# Designing a minibinder against tRNA-specific adenosine deaminase

The target was tRNA-specific adenosine deaminase.

Target sequence: MNNADHNPPDPKGDPKGDPMSVAFAEARAAAARGEVPVGAAIVRDGRVVASAGNRPRGMRDPSAHAEMLAIRLACEALDDERLSGCDLYVTLEPCTMCAGAISFARIRRVYYAAHDPKGGAVDNGVRFFDQPTCHHAPEVYGGIRESEAAALLKEFFEGRR

Starting binder: QHYFPRNGPDSIADVQEVFRVFALDPDFTAEQLREFIRNSRLSDAEKEEIERELLRELERLRQ

The two are predicted to dock like this:
Amino acid sequence: MNNADHNPPDPKGDPKGDPMSVAFAEARAAAARGEVPVGAAIVRDGRVVASAGNRPRGMRDPSAHAEMLAIRLACEALDDERLSGCDLYVTLEPCTMCAGAISFARIRRVYYAAHDPKGGAVDNGVRFFDQPTCHHAPEVYGGIRESEAAALLKEFFEGRR
Amino acid sequence: QHYFPRNGPDSIADVQEVFRVFALDPDFTAEQLREFIRNSRLSDAEKEEIERELLRELERLRQ
């Protein structure tokens, strides 16, 4: 009866090979820091190459969204300003700023969880990837685990009143 | 609720890759899989074949 032979403990919120779960772990970590709980992960060739959570308060930087930080980290990890062939997973619909950065990075696909009617710029607001000045538009898939992302945001804002 | 682009993937490999992302969402349903395939840019014959394959795979993953 060796119940731990081949089962090292897995850290909670750190699942292997599931990039949306990595993005959710970053969102929960952002909530623990008092940041709006948004998380992002960037994947190349089936592996997460960068992940980040929202940090505008901690960094005193209004542009320090999860997507922006993940893009910067991925560019450093890959030594390239273009993330061609990379996919972005994010827990909330990207805003106008992040949609622009996604386009400049040449990201192949965006997977997002919760829609954002107030601040989103993909399926809401300006719909940035449909604009004539957007020279590169990713494939976009939204609503992946949307209820989980929405609940996380709701709990965060209700807890802070 | 899921957003699937009207001009979805145009190869079997890309359909399978996107399916694997959605299949990890426990709320993703067979009906949504059919809609995803319908919105792809595969031929009708390819759609029929890949639909059967991926519905079986989704069922296995839900067991």

Every structure and effect reported here was computed, not measured.

## The N-terminal loop and first helix

Design 1 changed the binder's tyrosine 3 to threonine and arginine 6 to lysine. Tyr3 had rested against the target's Asp123, Val140 and Gly142, with a backbone hydrogen bond to Gly142; Arg6 had no lasting contact. The modeled complex suggested tighter binding, and this design became the baseline. Thr3 kept the backbone pairing and added hydrogen bonds to Asp123 and the Gly142 backbone, while Lys6 stayed free. A short hydroxyl side chain may suit this polar spot, although the substitutions were not separated.

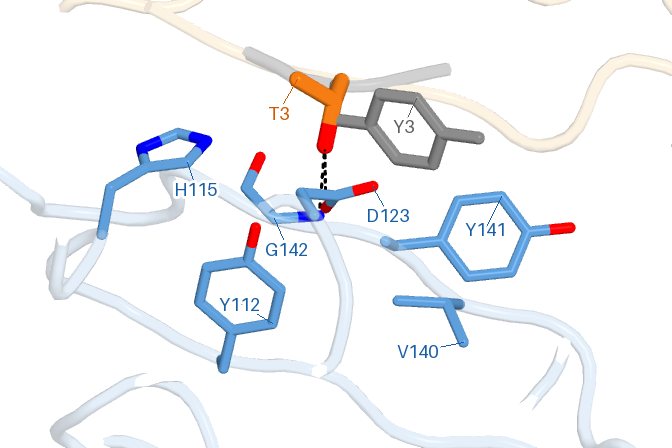
Tyrosine 3 to threonine near the target's Asp123 and Gly142, with the old side chain gray, the new one orange and target residues blue. Dashes in these pictures mark polar contacts in a single prediction; a bond that most other predictions lack is treated as absent in the text.

Design 2 changed proline 9 to tyrosine, valine 18 to alanine, phenylalanine 22 to tryptophan and leucine 24 to valine. Val18 had met the target's Arg109 and Tyr141, Phe22 its Tyr141 and Ile144, and Leu24 its Asp18; Pro9 only grazed the surface. With these applied, predicted binding was greatly reduced. No reliable pose emerged. Shrinking one side chain beside Tyr141 while enlarging another may have spoiled the fit.

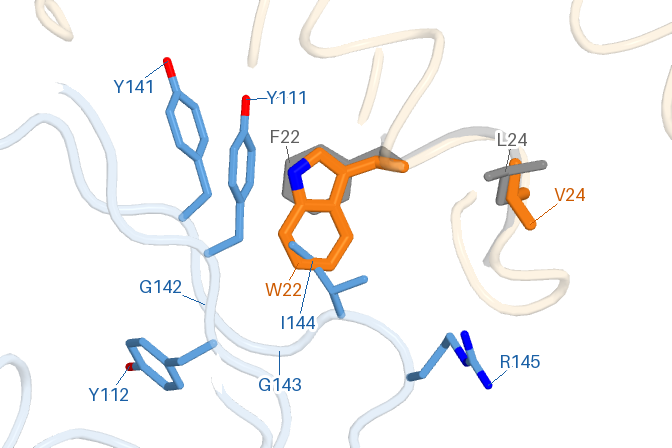
Phenylalanine 22 to tryptophan and leucine 24 to valine, overlaid on the baseline pose near the target's Tyr141 and Ile144.

Design 3 changed histidine 2 to tyrosine and valine 21 to isoleucine. His2 had hydrogen-bonded to the target's Gly143 backbone, and Val21 lay against its Tyr89 and Tyr111. The pair rendered the binder less potent in the prediction. Tyr2 lay on Gly143 and Ile144, and Ile21 kept both tyrosines, but the binder's Thr3 lost its two added hydrogen bonds while gaining one to the target's His115. Extra bulk at either position may have nudged the loop.

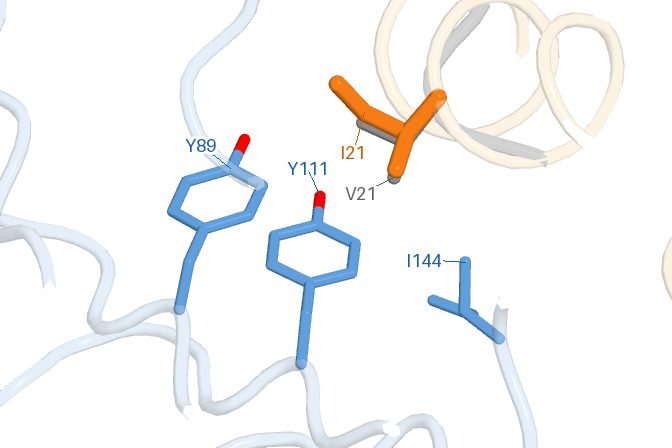
Valine 21 to isoleucine beside the target's Tyr89, Tyr111 and Ile144.

Design 4 changed glutamine 1 to glycine and phenylalanine 22 to leucine. Gln1 had only brushed the target around Glu146, whereas Phe22 sat on Tyr141 and Ile144. The model indicated tighter binding, making this the new baseline. Gly1 hydrogen-bonded through its backbone to Glu146, and Leu22 kept both hydrophobic partners. A more flexible terminus, a better-fitting leucine or both could have been responsible.

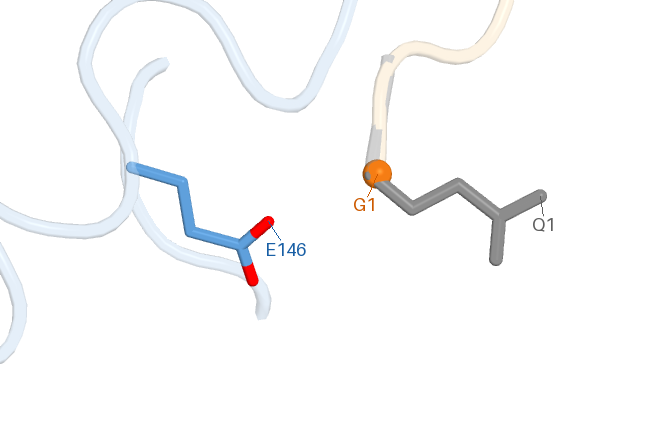
Glutamine 1 to glycine beside the target's Glu146.

## The approach to the first helix

Design 5 changed asparagine 7 to glutamine and glycine 8 to methionine. Asn7 had no regular partner, and Gly8 skimmed the target's Glu139. With both applied, binding was expected to fall sharply. Gln7 just reached the target's Ala137 and Glu139, and Met8 found no stable contact. These contacts did not explain the loss; the loop may need a backbone conformation that glycine adopts easily.

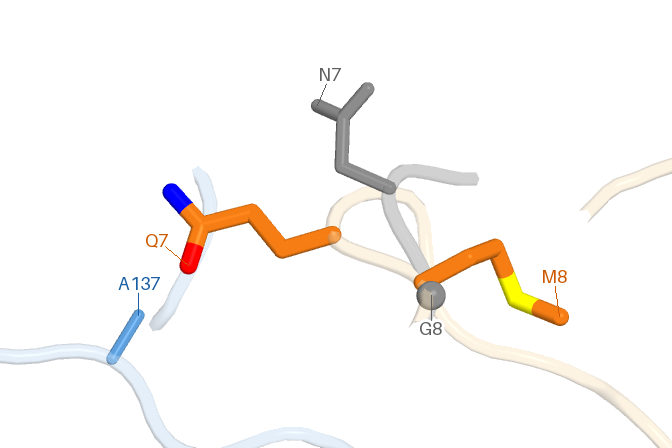
Asparagine 7 to glutamine and glycine 8 to methionine near the target's Ala137.

Design 6 changed glycine 1 to aspartate, glycine 8 to proline, aspartate 14 to asparagine and leucine 22 to asparagine. Gly1 had bonded to the target's Glu146, Gly8 skimmed Glu139, Asp14 formed a salt bridge with Arg109, and Leu22 covered Tyr141 and Ile144. The set rendered the modeled binder far less potent, with no dependable pose. Neutralizing a salt bridge, stiffening the loop and making a hydrophobic contact polar were all plausible causes.

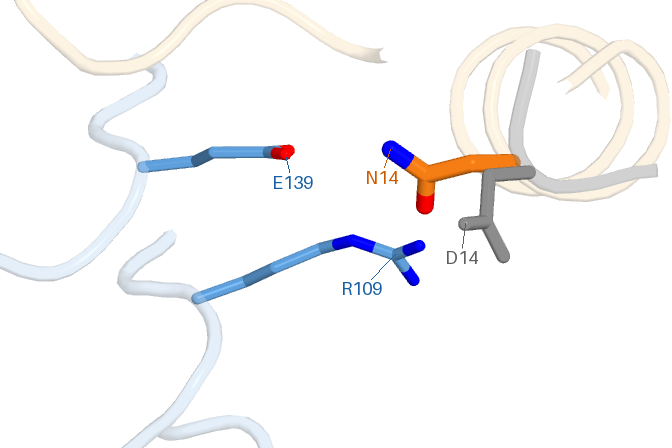
Aspartate 14 to asparagine, overlaid on the baseline pose near the target's Arg109 and Glu139.

Design 7 changed glycine 8 to methionine, at the edge of the target's Glu139, and isoleucine 50 to valine, outside the interface in the third helix. The modeled complex suggested looser binding. Neither new side chain engaged the target, although the binder's Lys6 gained a salt bridge to the target's Asp130. Met8 was shared with design 5, strengthening the suspicion that the loop preferred glycine.

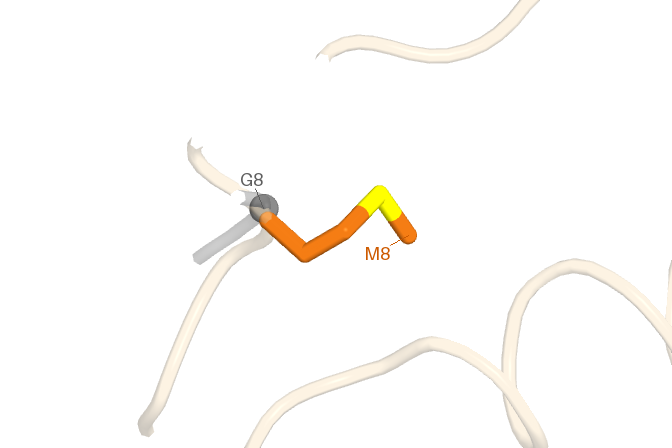
Glycine 8 to methionine, with no target residue close enough to draw.

## The acidic side chains

Design 8 changed glutamate 17 to tryptophan and aspartate 25 to lysine. Glu17 had formed salt bridges with the target's Arg108 and Arg109, despite lying near its Asp87. Asp25 had touched Ile144 and Arg145 and hydrogen-bonded to the latter's backbone. With these applied, computed binding was much reduced. The pose shifted: Trp17 met the target's Asn7, Pro8, Pro9 and Tyr89, Lys25 bonded to its Gly142 backbone, and the binder's N-terminus lost several contacts. Removing two acids facing arginines probably unsettled the binder.

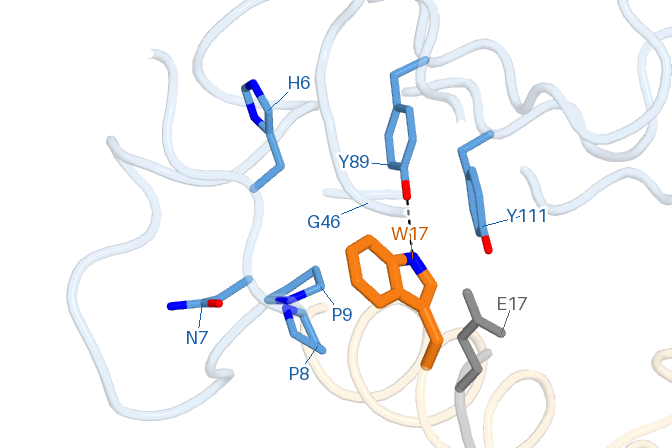
Glutamate 17 to tryptophan near the target's Asn7, Pro8, Pro9 and Tyr89.

Design 9 changed proline 5 to valine and glutamate 17 to aspartate. Pro5 had lain on the target's Glu139 and Tyr141, and Glu17 spanned both arginines. The pair was predicted to leave the binder far less potent. Val5 kept only Tyr141, Asp17 scarcely reached Arg109, and the binder's Phe4 gained a backbone bond to the target's Gly142. Aspartate was apparently too short, and without proline the loop may have slipped out of register.

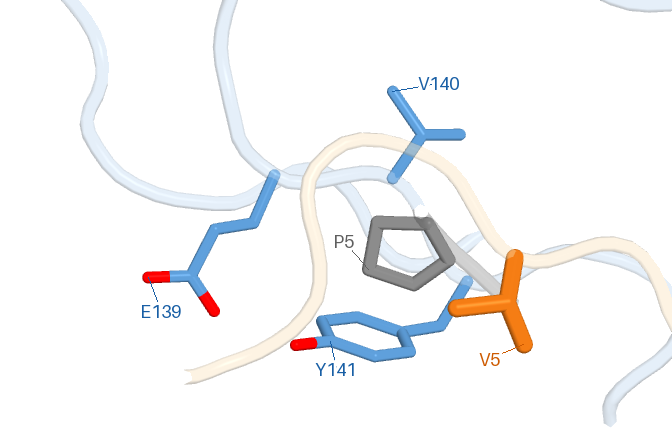
Proline 5 to valine beside the target's Glu139, Val140 and Tyr141.

Design 10 changed proline 5 to tyrosine, aspartate 14 to tyrosine, leucine 24 to isoleucine and aspartate 25 to leucine. The original residues had contacted, respectively, the target's Glu139 and Tyr141, Arg109, Asp18, and Ile144 and Arg145. The model suggested much looser binding and could not place the binder with confidence. Losing two acids and the rigid proline probably removed several anchors together.

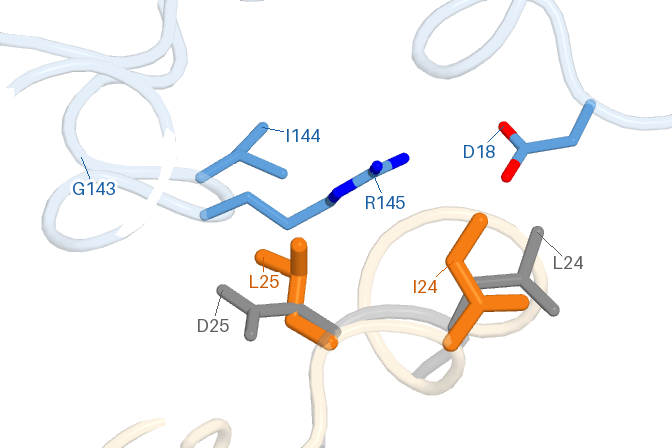
Aspartate 25 to leucine and leucine 24 to isoleucine, overlaid on the baseline pose near the target's Asp18 and Arg145.

## The N-terminus and the helix face

Design 11 changed histidine 2 to phenylalanine, asparagine 7 to glutamine, glutamate 48 to arginine and glutamate 51 to glutamine. Only His2 had a persistent contact, with the target's Gly143. With all four applied, predicted binding was enhanced, and this became the baseline. Phe2 covered Gly143 and Ile144, Gln7 grazed Glu139, and the two third-helix residues stayed clear. Hydrophobic coverage may have helped, but Tyr2 had reached the same partners in the weaker design 3, so the credit remained uncertain.

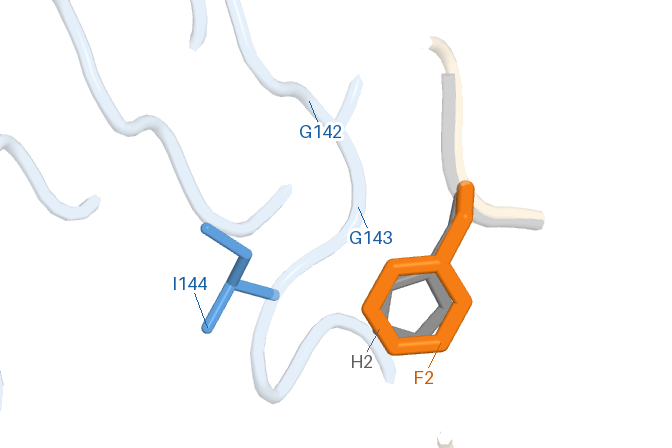
Histidine 2 to phenylalanine beside the target's Gly142, Gly143 and Ile144.

Design 12 changed glycine 1 to aspartate and valine 18 to aspartate. Gly1 had bonded to the target's Glu146, and Val18 nestled against Arg109 and Tyr141. The substitutions rendered the binder far less potent in the model, and no credible pose remained. Each acid would have approached a target glutamate, Glu146 or Glu139, and burying a charge at position 18 was probably costly.

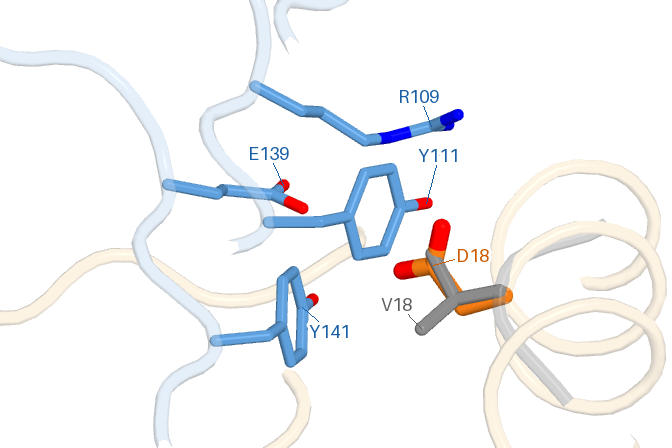
Valine 18 to aspartate, overlaid on the baseline pose near the target's Arg109, Glu139 and Tyr141.

Design 13 changed glycine 1 to histidine, phenylalanine 2 to tyrosine, valine 18 to glutamate and leucine 24 to histidine. The first three had engaged the target's Glu146, Gly143 and Ile144, and Arg109 and Tyr141, respectively; Leu24 brushed its Asp18. The modeled complex suggested much looser binding. His1 and Tyr2 kept their partners, and His24 leaned on the target's Asp18. Glu18 gained a salt bridge to Arg109 and a hydrogen bond to Tyr111, but lay near Glu139, while the binder's Glu17 lost Arg108. The new bonds perhaps failed to repay repulsion and burial.

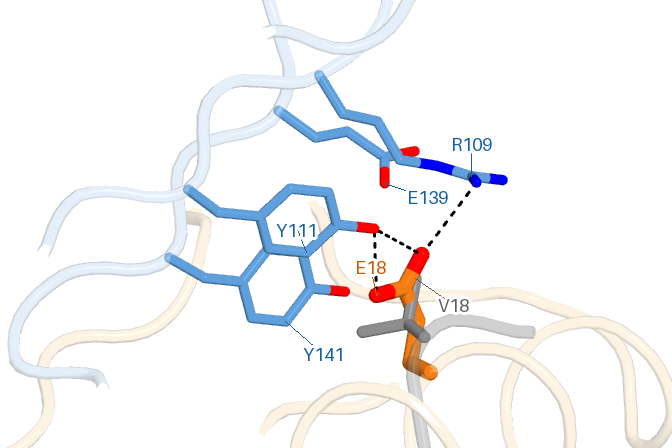
Valine 18 to glutamate among the target's Arg109, Tyr111, Glu139 and Tyr141.

Design 14 changed aspartate 14 to glutamate, valine 18 to leucine, leucine 22 to aspartate and arginine 41 to histidine. Asp14 had paired with the target's Arg109, Val18 and Leu22 flanked Tyr141, and Arg41 skimmed Glu139. With these applied, expected binding was greatly reduced, and the pose became uncertain. A charge against the hydrophobic Tyr141 and Ile144 was a likely culprit, though it was not isolated.

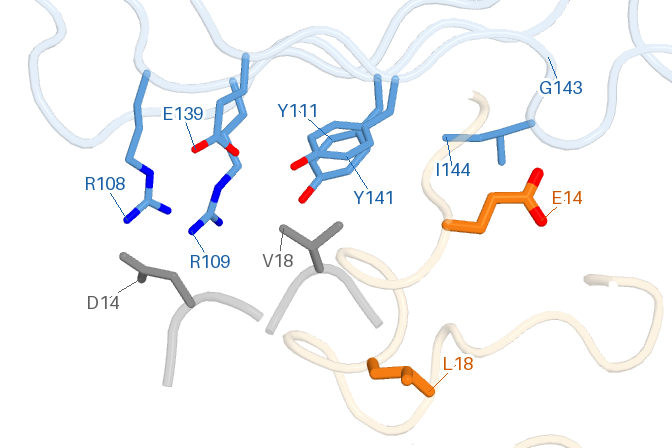
Valine 18 to leucine and aspartate 14 to glutamate, overlaid on the baseline pose near the target's Arg109 and Tyr141.

## The edges of the interface

Design 15 changed aspartate 14 to glutamine, glutamate 17 to valine, leucine 22 to phenylalanine and aspartate 25 to tyrosine. The acids had engaged the target's Arg108, Arg109 and Arg145, and Leu22 its Tyr141 and Ile144. The set rendered the binder less potent by prediction. Gln14 hydrogen-bonded to Arg109, Val17 hardly reached it, and Phe22 kept leucine's partners. Tyr25 spread across the target's Asp18, Ile144 and Arg145, hydrogen-bonding to Asp18. These contacts may have partly offset the lost salt bridges.

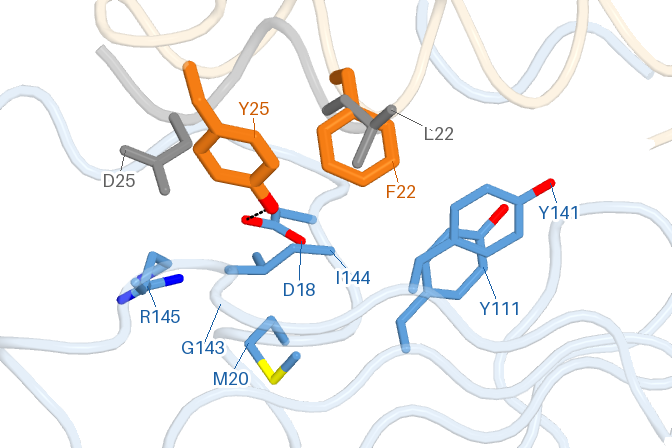
Aspartate 25 to tyrosine and leucine 22 to phenylalanine near the target's Asp18, Tyr141, Ile144 and Arg145.

Design 16 changed threonine 3 to asparagine and proline 5 to tyrosine. Thr3 had bonded to the target's Asp123 and Gly142, and Pro5 lay on Glu139 and Tyr141. The model suggested much looser binding. Asn3 kept Asp123 and the backbone pairing but lost the additional Gly142 bond. Tyr5 moved to the target's Val122, Asp130 and Val140, and the binder's Leu22 lost Tyr141. Leaving Tyr141 less covered probably outweighed the new contacts.

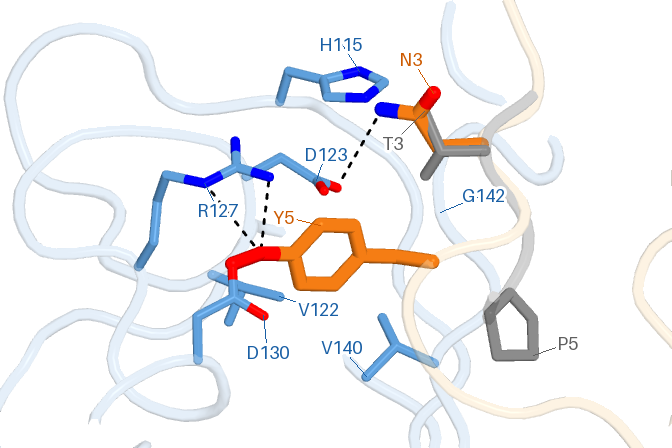
Threonine 3 to asparagine and proline 5 to tyrosine near the target's Asp123, Asp130, Val140 and Gly142.

## The complete interface

Design 11 was the best overall, carrying forward the substitutions of designs 1 and 4. It had a confidently modeled interface and was predicted to bind far better than the starting binder.

Final binder: GFTFPKQGPDSIADVQEVFRVLALDPDFTAEQLREFIRNSRLSDAEKREIQRELLRELERLRQ

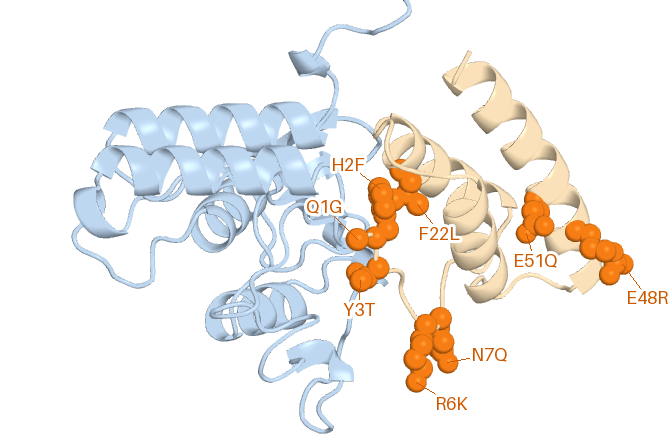
The final complex, with the target pale blue, the binder pale orange and side chains differing from the start as orange spheres.

Because substitutions always came in groups, preferences at single positions remained inferences. The predictions favored an N-terminal loop running along the target's Glu139 to Glu146, with Gly1 bonding to Glu146, Phe2 covering Gly143 and Ile144, and Thr3 bonding to Asp123 and Gly142. Pro5 and Gly8 appeared to shape that loop.

On the first helix, they favored modest hydrophobic side chains: Val18 and Leu22 around the target's Tyr141, which the binder's Phe4 and Phe36 also touched, and Val21 against its Tyr89 and Tyr111. Acids bordered this patch, with Asp14 at the target's Arg109, the longer Glu17 reaching both Arg108 and Arg109, and Asp25 at Arg145.

The predictions disfavored designs that removed those acids, replaced Pro5 or Gly8, or put charged or polar side chains at binder positions 18 and 22, even when new contacts formed in exchange.